# Nanobody variants against Phi92_gp026

The target was the protein Phi92_gp026, or possibly a single domain of it. Its binding site spanned a helical face, a short strand and neighbouring loops.

Target sequence: MTVADKMRELAENAELNKAKESLQNIYAYIERAAKDGDREAAIYTLYPTFVKVSLDAEGFSTFIDTETSHYDENFTRIVIRW

Starting nanobody (VHH): EVQLVESGGGLVQPGGSLTLSCAASGFTFSDNAMAWYRQAPGKKRELVAGITVEGNTLYMDSVKGRFTISRDNAKNSVYLQMNSLRAEDTAVYYCATGTKRNYFTFAGPKDMDLWGQGTLVTVSS

The two are predicted to dock like this:
């Protein structure tokens, strides 16, 4: 493993930690919505693939909004249903 | 002691501009994503714009290209520059954040648990 390989791995782990933290914030939001009786929530995330894969694995139905008019600086809108 | 205070609202003609400010105190401002919401009379509170800890910005379609969110961590402040104002922009504007660390995600008002008291923007001839 080169020094460059080690630096790349550190950067990748830092991004993964940010994605995991984003997911934890999304779970907290879903819980608040569910406690109010909602069956659906919408969120805007910088980590759409990680979030969608993770939520689908936990049994949520997730839909990425593909309309480009609401994307700004890599934010993606995801609708989450349960 | 923890608070957000908005300022800069007022009466402006269509096509005019305003800058809203939000001063934060009592928490580590630089650890929190910040957002502006607005509530028009008889309407639900809605997200307008957000800014992450790292400065990534999000705008709703209704304001994109006209509004600019920015932050100054040295002043513990977030700003909303509003240009080309329209009658439909008339609302009470709120800055908000969550008390849990939230660096990277925005959602509806239930996502936020610290709110300012709001500043009224009226766009009218």
């Amino acid at each position: 493993m080169t020094v460059a390989d080690k630096m790349r791995e550190l950067a990748e782990n830092a991004e993964l930690n940010k994605a995991k933290e984003s997911l934890q914030n999304i779970y907290a939001y879903i819980e608040r919505a569910a406690k109010d009786g909602d069956r659906e929530a919408a969120i805007y995330t910088l980590y759409p693939t990680f979030v969608k894969v993770s939520l689908d694995a936990e049994g949520f139905s997730t839909f990425i909004d593909t309309e480009t008019s609401h994307y700004d600086e890599n934010f993606t809108r995801i609708v989450i249903r349960w | 002691e923890v608070q957000l205070v908005e300022s800069g609202g007022g009466l402006v003609q269509p096509g005019g501009s305003l800058t809203l400010s939000c001063a934060a105190s009592g928490f580590t401002f630089s650890d929190n994503a910040m957002a502006w919401y607005r509530q028009a009379p008889g309407k639900k509170r809605e997200l307008v714009a957000g800014i992450t800890v790292e400065g990534n910005t999000l705008y709703m379609d209704s304001v994109k290209g006209r509004f600019t969110i920015s932050r100054d961590n040295a002043k513990n402040s977030v700003y909303l520059q509003m240009n080309s104002l329209r009658a439909e922009d008339t609302a009470v504007y709120y800055c908000a954040t969550g008390t849990k660390r939230n660096y990277f995600t925005f959602a509806g008002p239930k996502d936020m648990d610290l709110w300012g008291q709001g500043t009224l923007v009226t766009v009218s001839s």

All structures and effects on binding were computed, not measured. Numbering is sequential along each chain and follows no antibody scheme.

In the starting design, the binder's CDR3 lay along the target from Lys18 to Asp38 and paired with its strand at Tyr44. CDR2 and framework residues also met target Tyr44 and Phe75. Each trial changed the best design so far, called the reference, and was compared with it.

## Trial 1: N102A/A107F

In CDR3, Asn102 rested against target Asn25, and Ala107 against target Tyr29 and Ile43. Predicted affinity decreased sharply, and the starting design remained the reference. The variant could not be placed reliably on the target. Losing the amide or adding a bulky ring could have been responsible, but this trial did not separate the two.

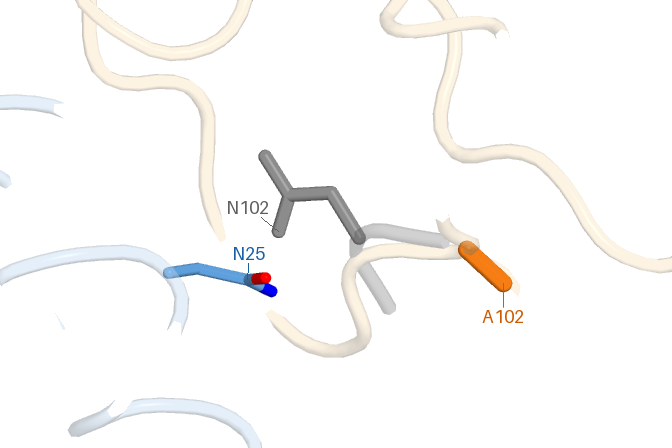
N102A beside target Asn25, with the variant laid onto the earlier pose, the old side chain gray, the new one orange and the target blue. Only one of the repeated predictions is pictured each time, with dashes for its possible hydrogen bonds; a bond that most other predictions lack is treated as absent in the text.

## Trial 2: Y103R

Tyr103 of CDR3 lay against target Glu21. With arginine there, predicted affinity increased, and Y103R was carried forward. Arg103 formed a salt bridge with that glutamate, so a positive charge probably suited this spot better than an aromatic ring. Elsewhere, binder Asn102 gained a hydrogen bond to target Tyr29, while binder Thr57 lost one to target Glu73.

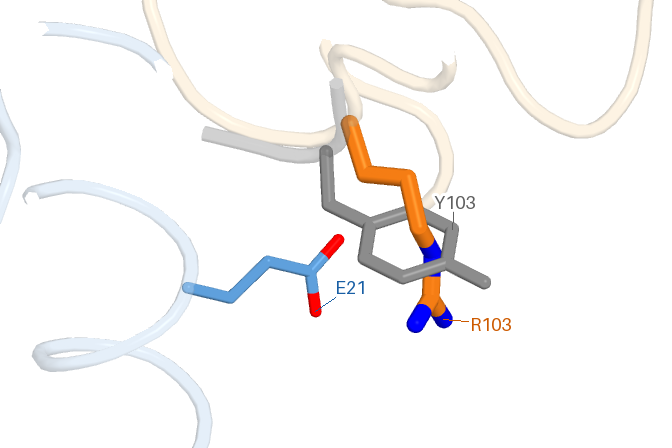
Y103R next to target Glu21.

## Trial 3: N102L

Binder Asn102 now touched target Asn25 and hydrogen-bonded to target Tyr29. The leucine variant was far less likely to bind, by the model, and was dropped. No dependable binding mode emerged. Leucine is close to asparagine in size but its side chain cannot hydrogen-bond, which suggested that polarity mattered here.

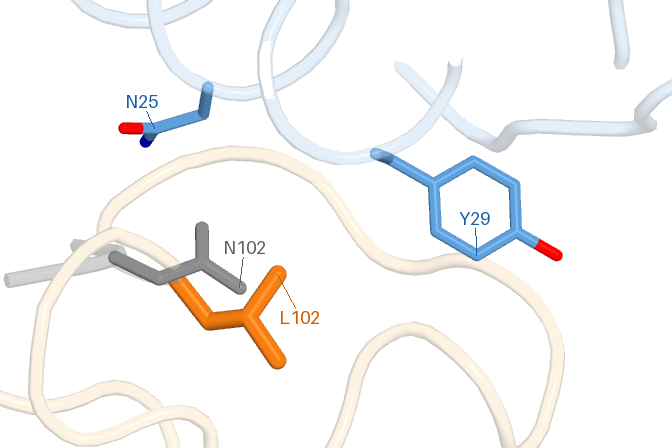
N102L with target Asn25 and Tyr29.

## Trial 4: A107W

The methyl group of binder Ala107 sat against target Tyr29. Tryptophan underperformed by a wide margin in silico and was not kept. The position of this variant on the target was uncertain, but the large indole probably could not fit between the target's helix and strand.

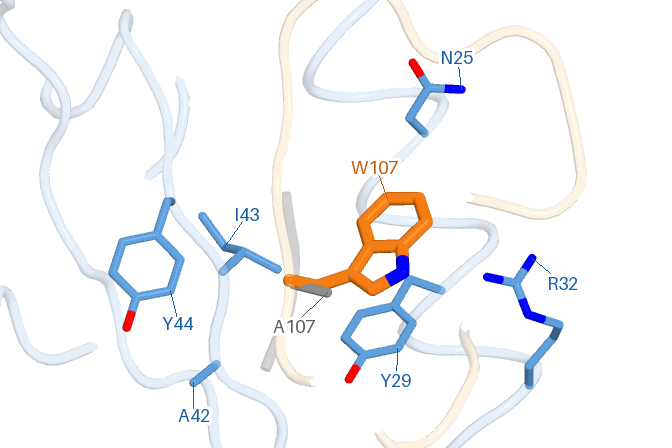
A107W among target Tyr29, Ala42, Ile43 and Tyr44.

## Trial 5: E54Q

Glu54 in CDR2 made a salt bridge with target Lys18. Predicted affinity was much lower with glutamine, so the glutamate stayed. Gln54 only grazed target Lys18 and Tyr47, and several CDR3 contacts shifted. Because glutamine keeps nearly the same shape, the missing negative charge was the likeliest cause.

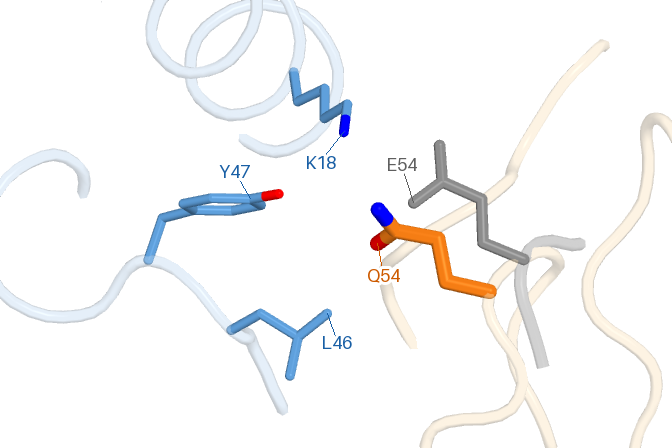
E54Q near target Lys18, Leu46 and Tyr47.

## Trial 6: F104D/D111H

In CDR3, Phe104 leaned on target Lys18 and Glu21, while Asp111 touched target Ala41 and hydrogen-bonded to the backbone of target Ala42. The pair outperformed the reference in silico, and both changes were carried forward.

Binder Asp104 hydrogen-bonded to target Ser22. Binder His111 lay against target Tyr29 and made a backbone hydrogen bond with target Arg32. Binder Lys110 gained a salt bridge to target Asp38, although binder Arg103 lost its bridge to target Glu21. The new polar and ring contacts may have outweighed the losses, but neither change could be credited alone.

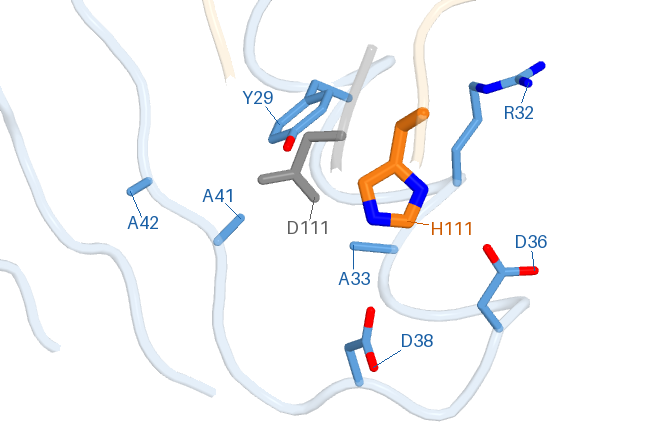
D111H with target Tyr29, Arg32, Ala41 and Ala42.

## Trial 7: A107V

Binder Ala107 was tucked against target Tyr29 and Ile43. Valine left predicted affinity about the same, and the reference kept alanine. Val107 met the same two residues, suggesting room for a slightly larger side chain but no benefit from it.

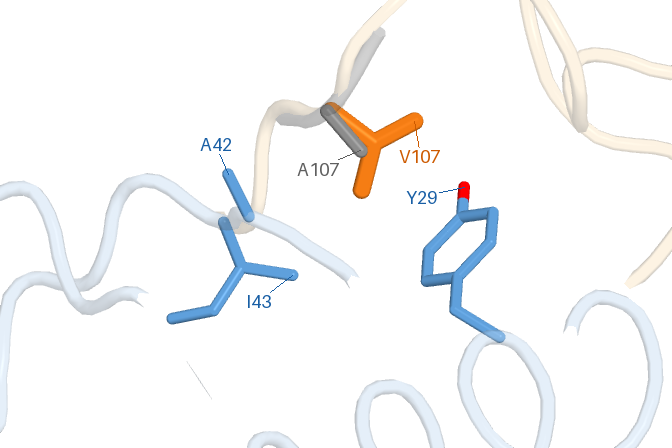
A107V beside target Tyr29, Ala42 and Ile43.

## Trial 8: K110R/H111D

Binder Lys110 touched target Asp36 and formed a salt bridge with target Asp38, while binder His111 contacted target Tyr29 and Arg32. Together the changes were expected to reduce affinity, and neither was kept.

Binder Arg110 retained the bridge and reached target Tyr29, Arg32 and Ala33, and binder Asp111 added a salt bridge with target Arg32. These apparently favorable contacts did not explain the result.

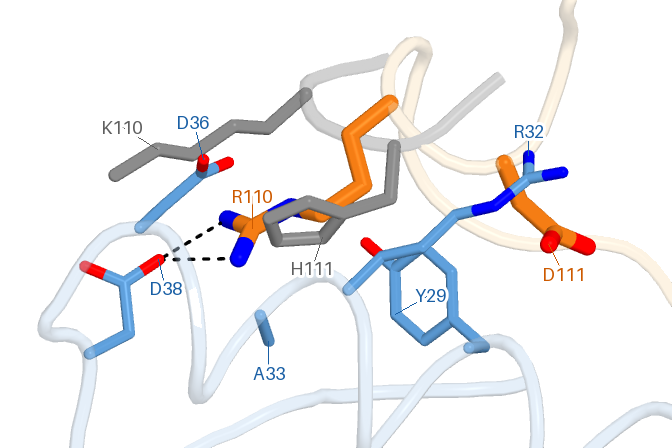
K110R/H111D with target Tyr29, Arg32, Ala33, Asp36 and Asp38.

## Trial 9: G108W

Gly108 of CDR3 made only glancing contact with target Tyr29 and Ala42. Predicted affinity decreased with tryptophan, so glycine stayed. Trp108 lay against target Glu40 and Ala42, with a backbone hydrogen bond to the latter, while binder Met60 lost contact with target Tyr44. The loop may have needed glycine's conformational freedom more than extra contact.

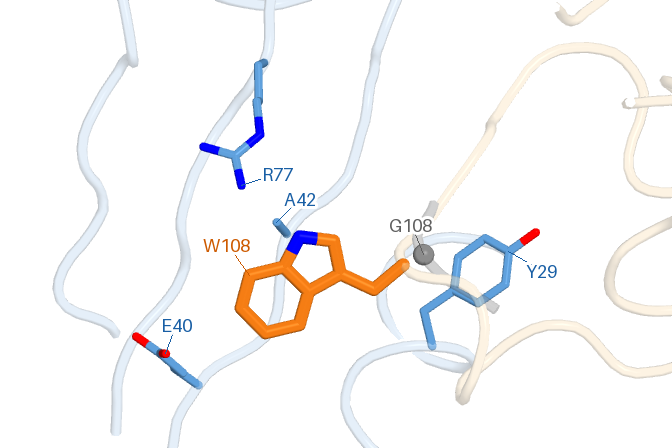
G108W near target Tyr29, Glu40, Ala42 and Arg77.

## Trial 10: G98Q

Gly98, near the start of CDR3, had no persistent contact with the target. The glutamine variant was more likely to bind, by the model, and became the reference.

Binder Gln98 and His111 both hydrogen-bonded to target Asn25, and binder Asp104 gained a hydrogen bond to target Tyr47. The long amide side chain probably helped by reaching a polar partner that glycine could not. The gain came even though binder Arg103 now sat near the like charge of target Lys18, and binder Asp113 lost a salt bridge with target Arg32.

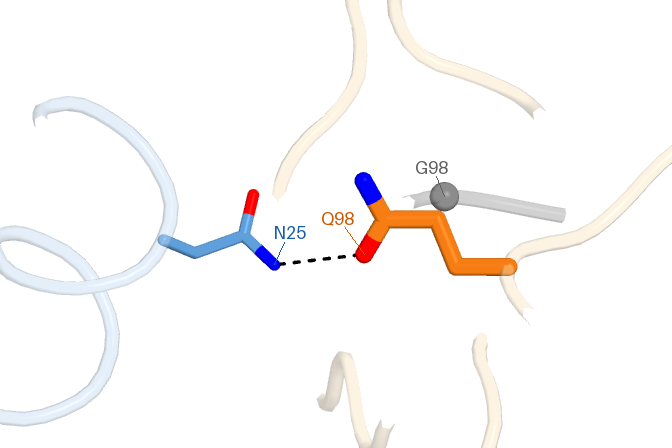
G98Q next to target Asn25.

## Trial 11: T105Y/M112V

Within CDR3, Thr105 sat on target Ile26, and Met112 just brushed target Arg32. Predicted affinity was far lower for this pair, which was discarded. Binder Tyr105 spread across target Asn25, Ile26, Tyr29 and Ile43, while Val112 made no lasting contact. Binder Gln98 and Asn102 both lost their contacts with target Asn25. The ring may have crowded them out, though a cost from M112V could not be excluded.

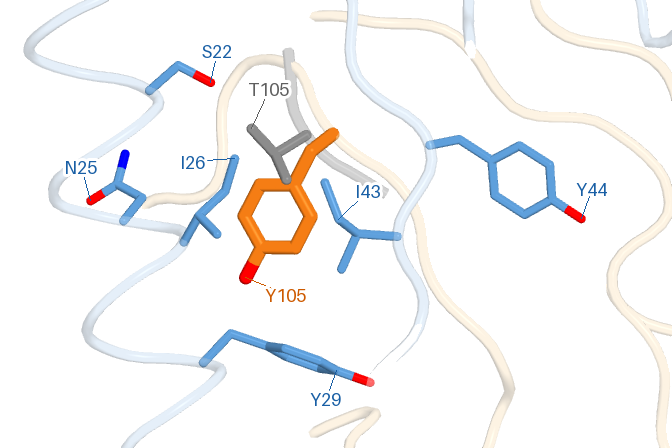
T105Y among target Asn25, Ile26, Tyr29 and Ile43.

## Trial 12: R103I

Binder Arg103 rested on target Glu21, close to the positive charge of target Lys18. Isoleucine underperformed in silico, and arginine was retained. Ile103 still touched the glutamate and made a backbone hydrogen bond to target Asn25. However, binder Gln98 and Asp104 lost their bonds to target Asn25 and Tyr47, and binder Lys110 lost its bridge to target Asp36. Those losses probably outweighed any relief from charge repulsion.

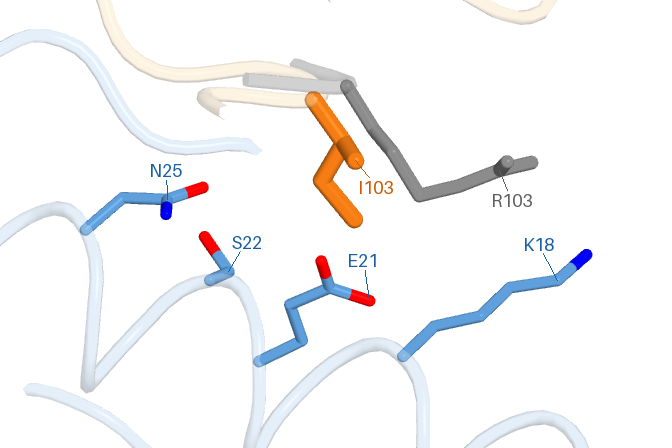
R103I with target Lys18, Glu21, Ser22 and Asn25.

## Trial 13: Y59F

Tyr59 in CDR2 scarcely reached target Tyr71. The variant was about as likely to bind as the reference, by the model, and was not adopted. Phe59 made backbone hydrogen bonds with target His70 and Glu73. The tyrosine hydroxyl appeared to contribute little at this edge of the site.

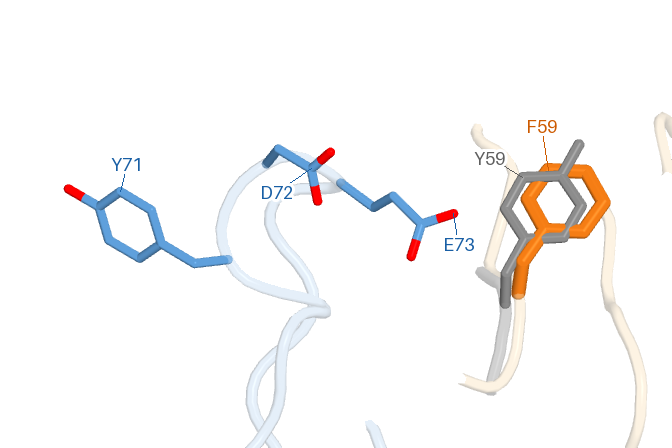
Y59F beside target Tyr71, Asp72 and Glu73.

## Trial 14: L58D/A107I

Leu58 of CDR2 nestled against target Tyr44 and Phe75, and Ala107 of CDR3 against target Tyr29 and Ile43. Predicted affinity decreased steeply, and the reference stood. The model found no reliable arrangement for the complex. A charge between two aromatic rings would plausibly be costly, and isoleucine may have exceeded the space that valine fitted, but neither effect was isolated.

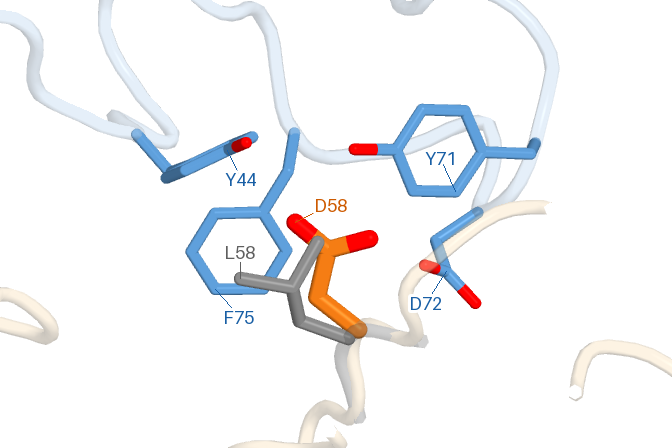
L58D laid onto the earlier pose, with target Tyr44, Tyr71, Asp72 and Phe75.

## Trial 15: T57K

Thr57 in CDR2 lightly touched target Asp72 and Phe75. Predicted affinity was essentially unchanged with lysine, so threonine stayed. Lys57 skimmed the same residues and target Glu73 without forming a salt bridge. Merely placing a positive charge near this acidic loop seemed insufficient.

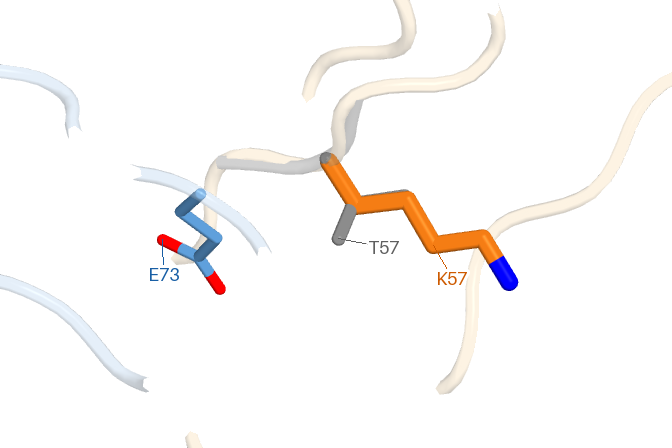
T57K near target Glu73.

## Trial 16: D104P

Binder Asp104 hydrogen-bonded to target Ser22 and Tyr47 and touched target Leu46. Proline was expected to reduce affinity greatly and was rejected. Pro104 contacted target Arg77 instead, and binder Arg101 and Asn102 lost contacts with the target helix, suggesting that the binder had shifted. Proline offers no side-chain hydrogen bonds and restricts the backbone, either of which could have unsettled the loop.

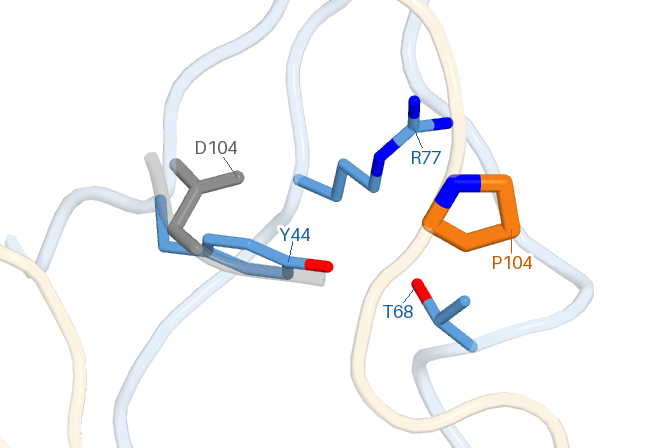
D104P with the old binder laid onto the new pose, showing target Tyr44, Thr68 and Arg77.

## Trial 17: Y59R/K110F

Binder Tyr59 lay at the fringe of target Tyr71. Binder Lys110 formed salt bridges with target Asp36 and Asp38 and a backbone hydrogen bond with target Arg32. By the model, the double variant was much less likely to bind, and it was set aside.

Binder Arg59 hardly reached target His70 and Asp72, and Phe110 kept only faint contact with the acidic patch. Losing the salt bridges was a plausible cause, although Y59R was not tested alone.

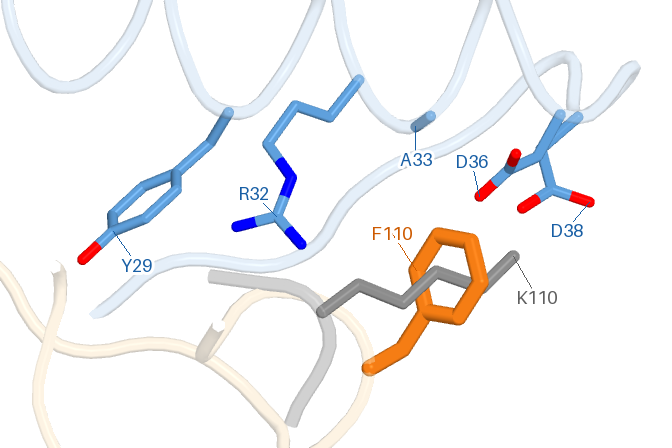
K110F among target Tyr29, Arg32, Ala33, Asp36 and Asp38.

## Trial 18: T105I

Binder Thr105 lay against target Ile26. With isoleucine, predicted affinity was lower, and threonine was kept. Ile105 touched target Asn25 as well as Ile26, but binder Gln98 lost its bond to that asparagine, and binder Asp104 lost contact with target Leu46 and Tyr47. As with tyrosine, the larger side chain may have disturbed its polar neighbours.

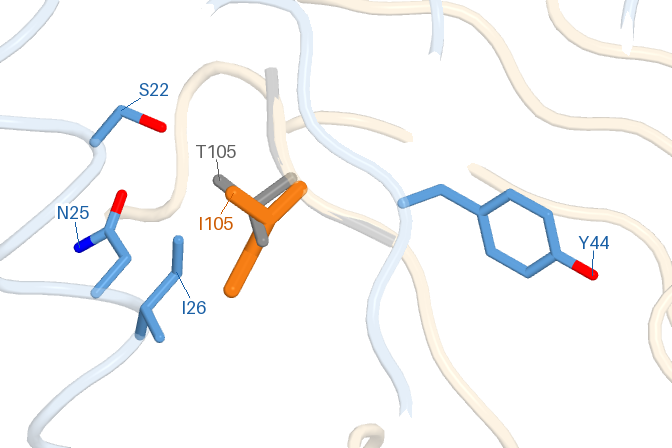
T105I with target Ser22, Asn25, Ile26 and Tyr44.

## Final design: G98Q/Y103R/F104D/D111H

The best design was the reference established in trial 10. Its predicted affinity was far higher than that of the start, and its interface was modelled with confidence.

Final sequence: EVQLVESGGGLVQPGGSLTLSCAASGFTFSDNAMAWYRQAPGKKRELVAGITVEGNTLYMDSVKGRFTISRDNAKNSVYLQMNSLRAEDTAVYYCATQTKRNRDTFAGPKHMDLWGQGTLVTVSS

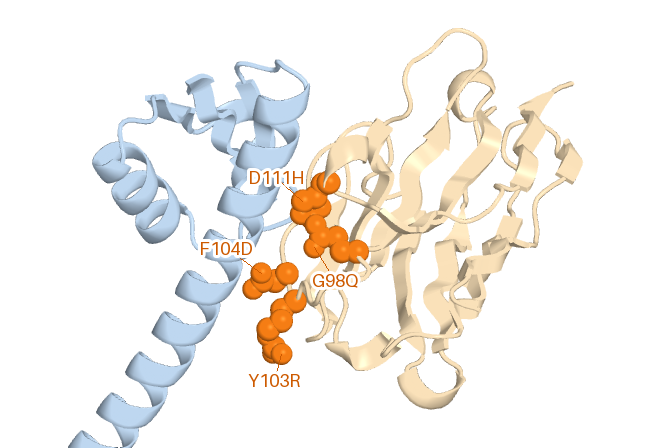
The whole final complex, with the target pale blue, the binder pale orange and the side chains that differ from the start as orange spheres.

## What the predictions favored

Along the target helix, the predictions favored polar CDR3 residues: Gln98 and Asn102 at target Asn25, and Arg103 beside target Glu21. Binder Asp104, facing target Ser22 and Tyr47, and binder His111, on target Tyr29, were favored as a pair. Complementary charges flanked this region, with binder Glu54 at target Lys18 and binder Lys110 at target Asp36 and Asp38. The evidence for Glu54 was more direct, since it was changed alone.

Binder Leu58 and Phe106 supplied hydrophobic contact with target Tyr44 and Phe75, though Phe106 was never varied. Small side chains were preferred at neighbouring CDR3 positions: threonine at 105, alanine or valine at 107 and glycine at 108. The peripheral changes T57K and Y59F were tolerated without gain.

The predictions argued against bulk at binder positions 105, 107 and 108, leucine at 102, isoleucine at 103, proline at 104 and loss of the charge at 54. Paired changes also cast doubt on a charge at 58 and an aromatic ring at 110. Added contact at one position often came with losses elsewhere, so the predictions favored keeping the surrounding polar network intact.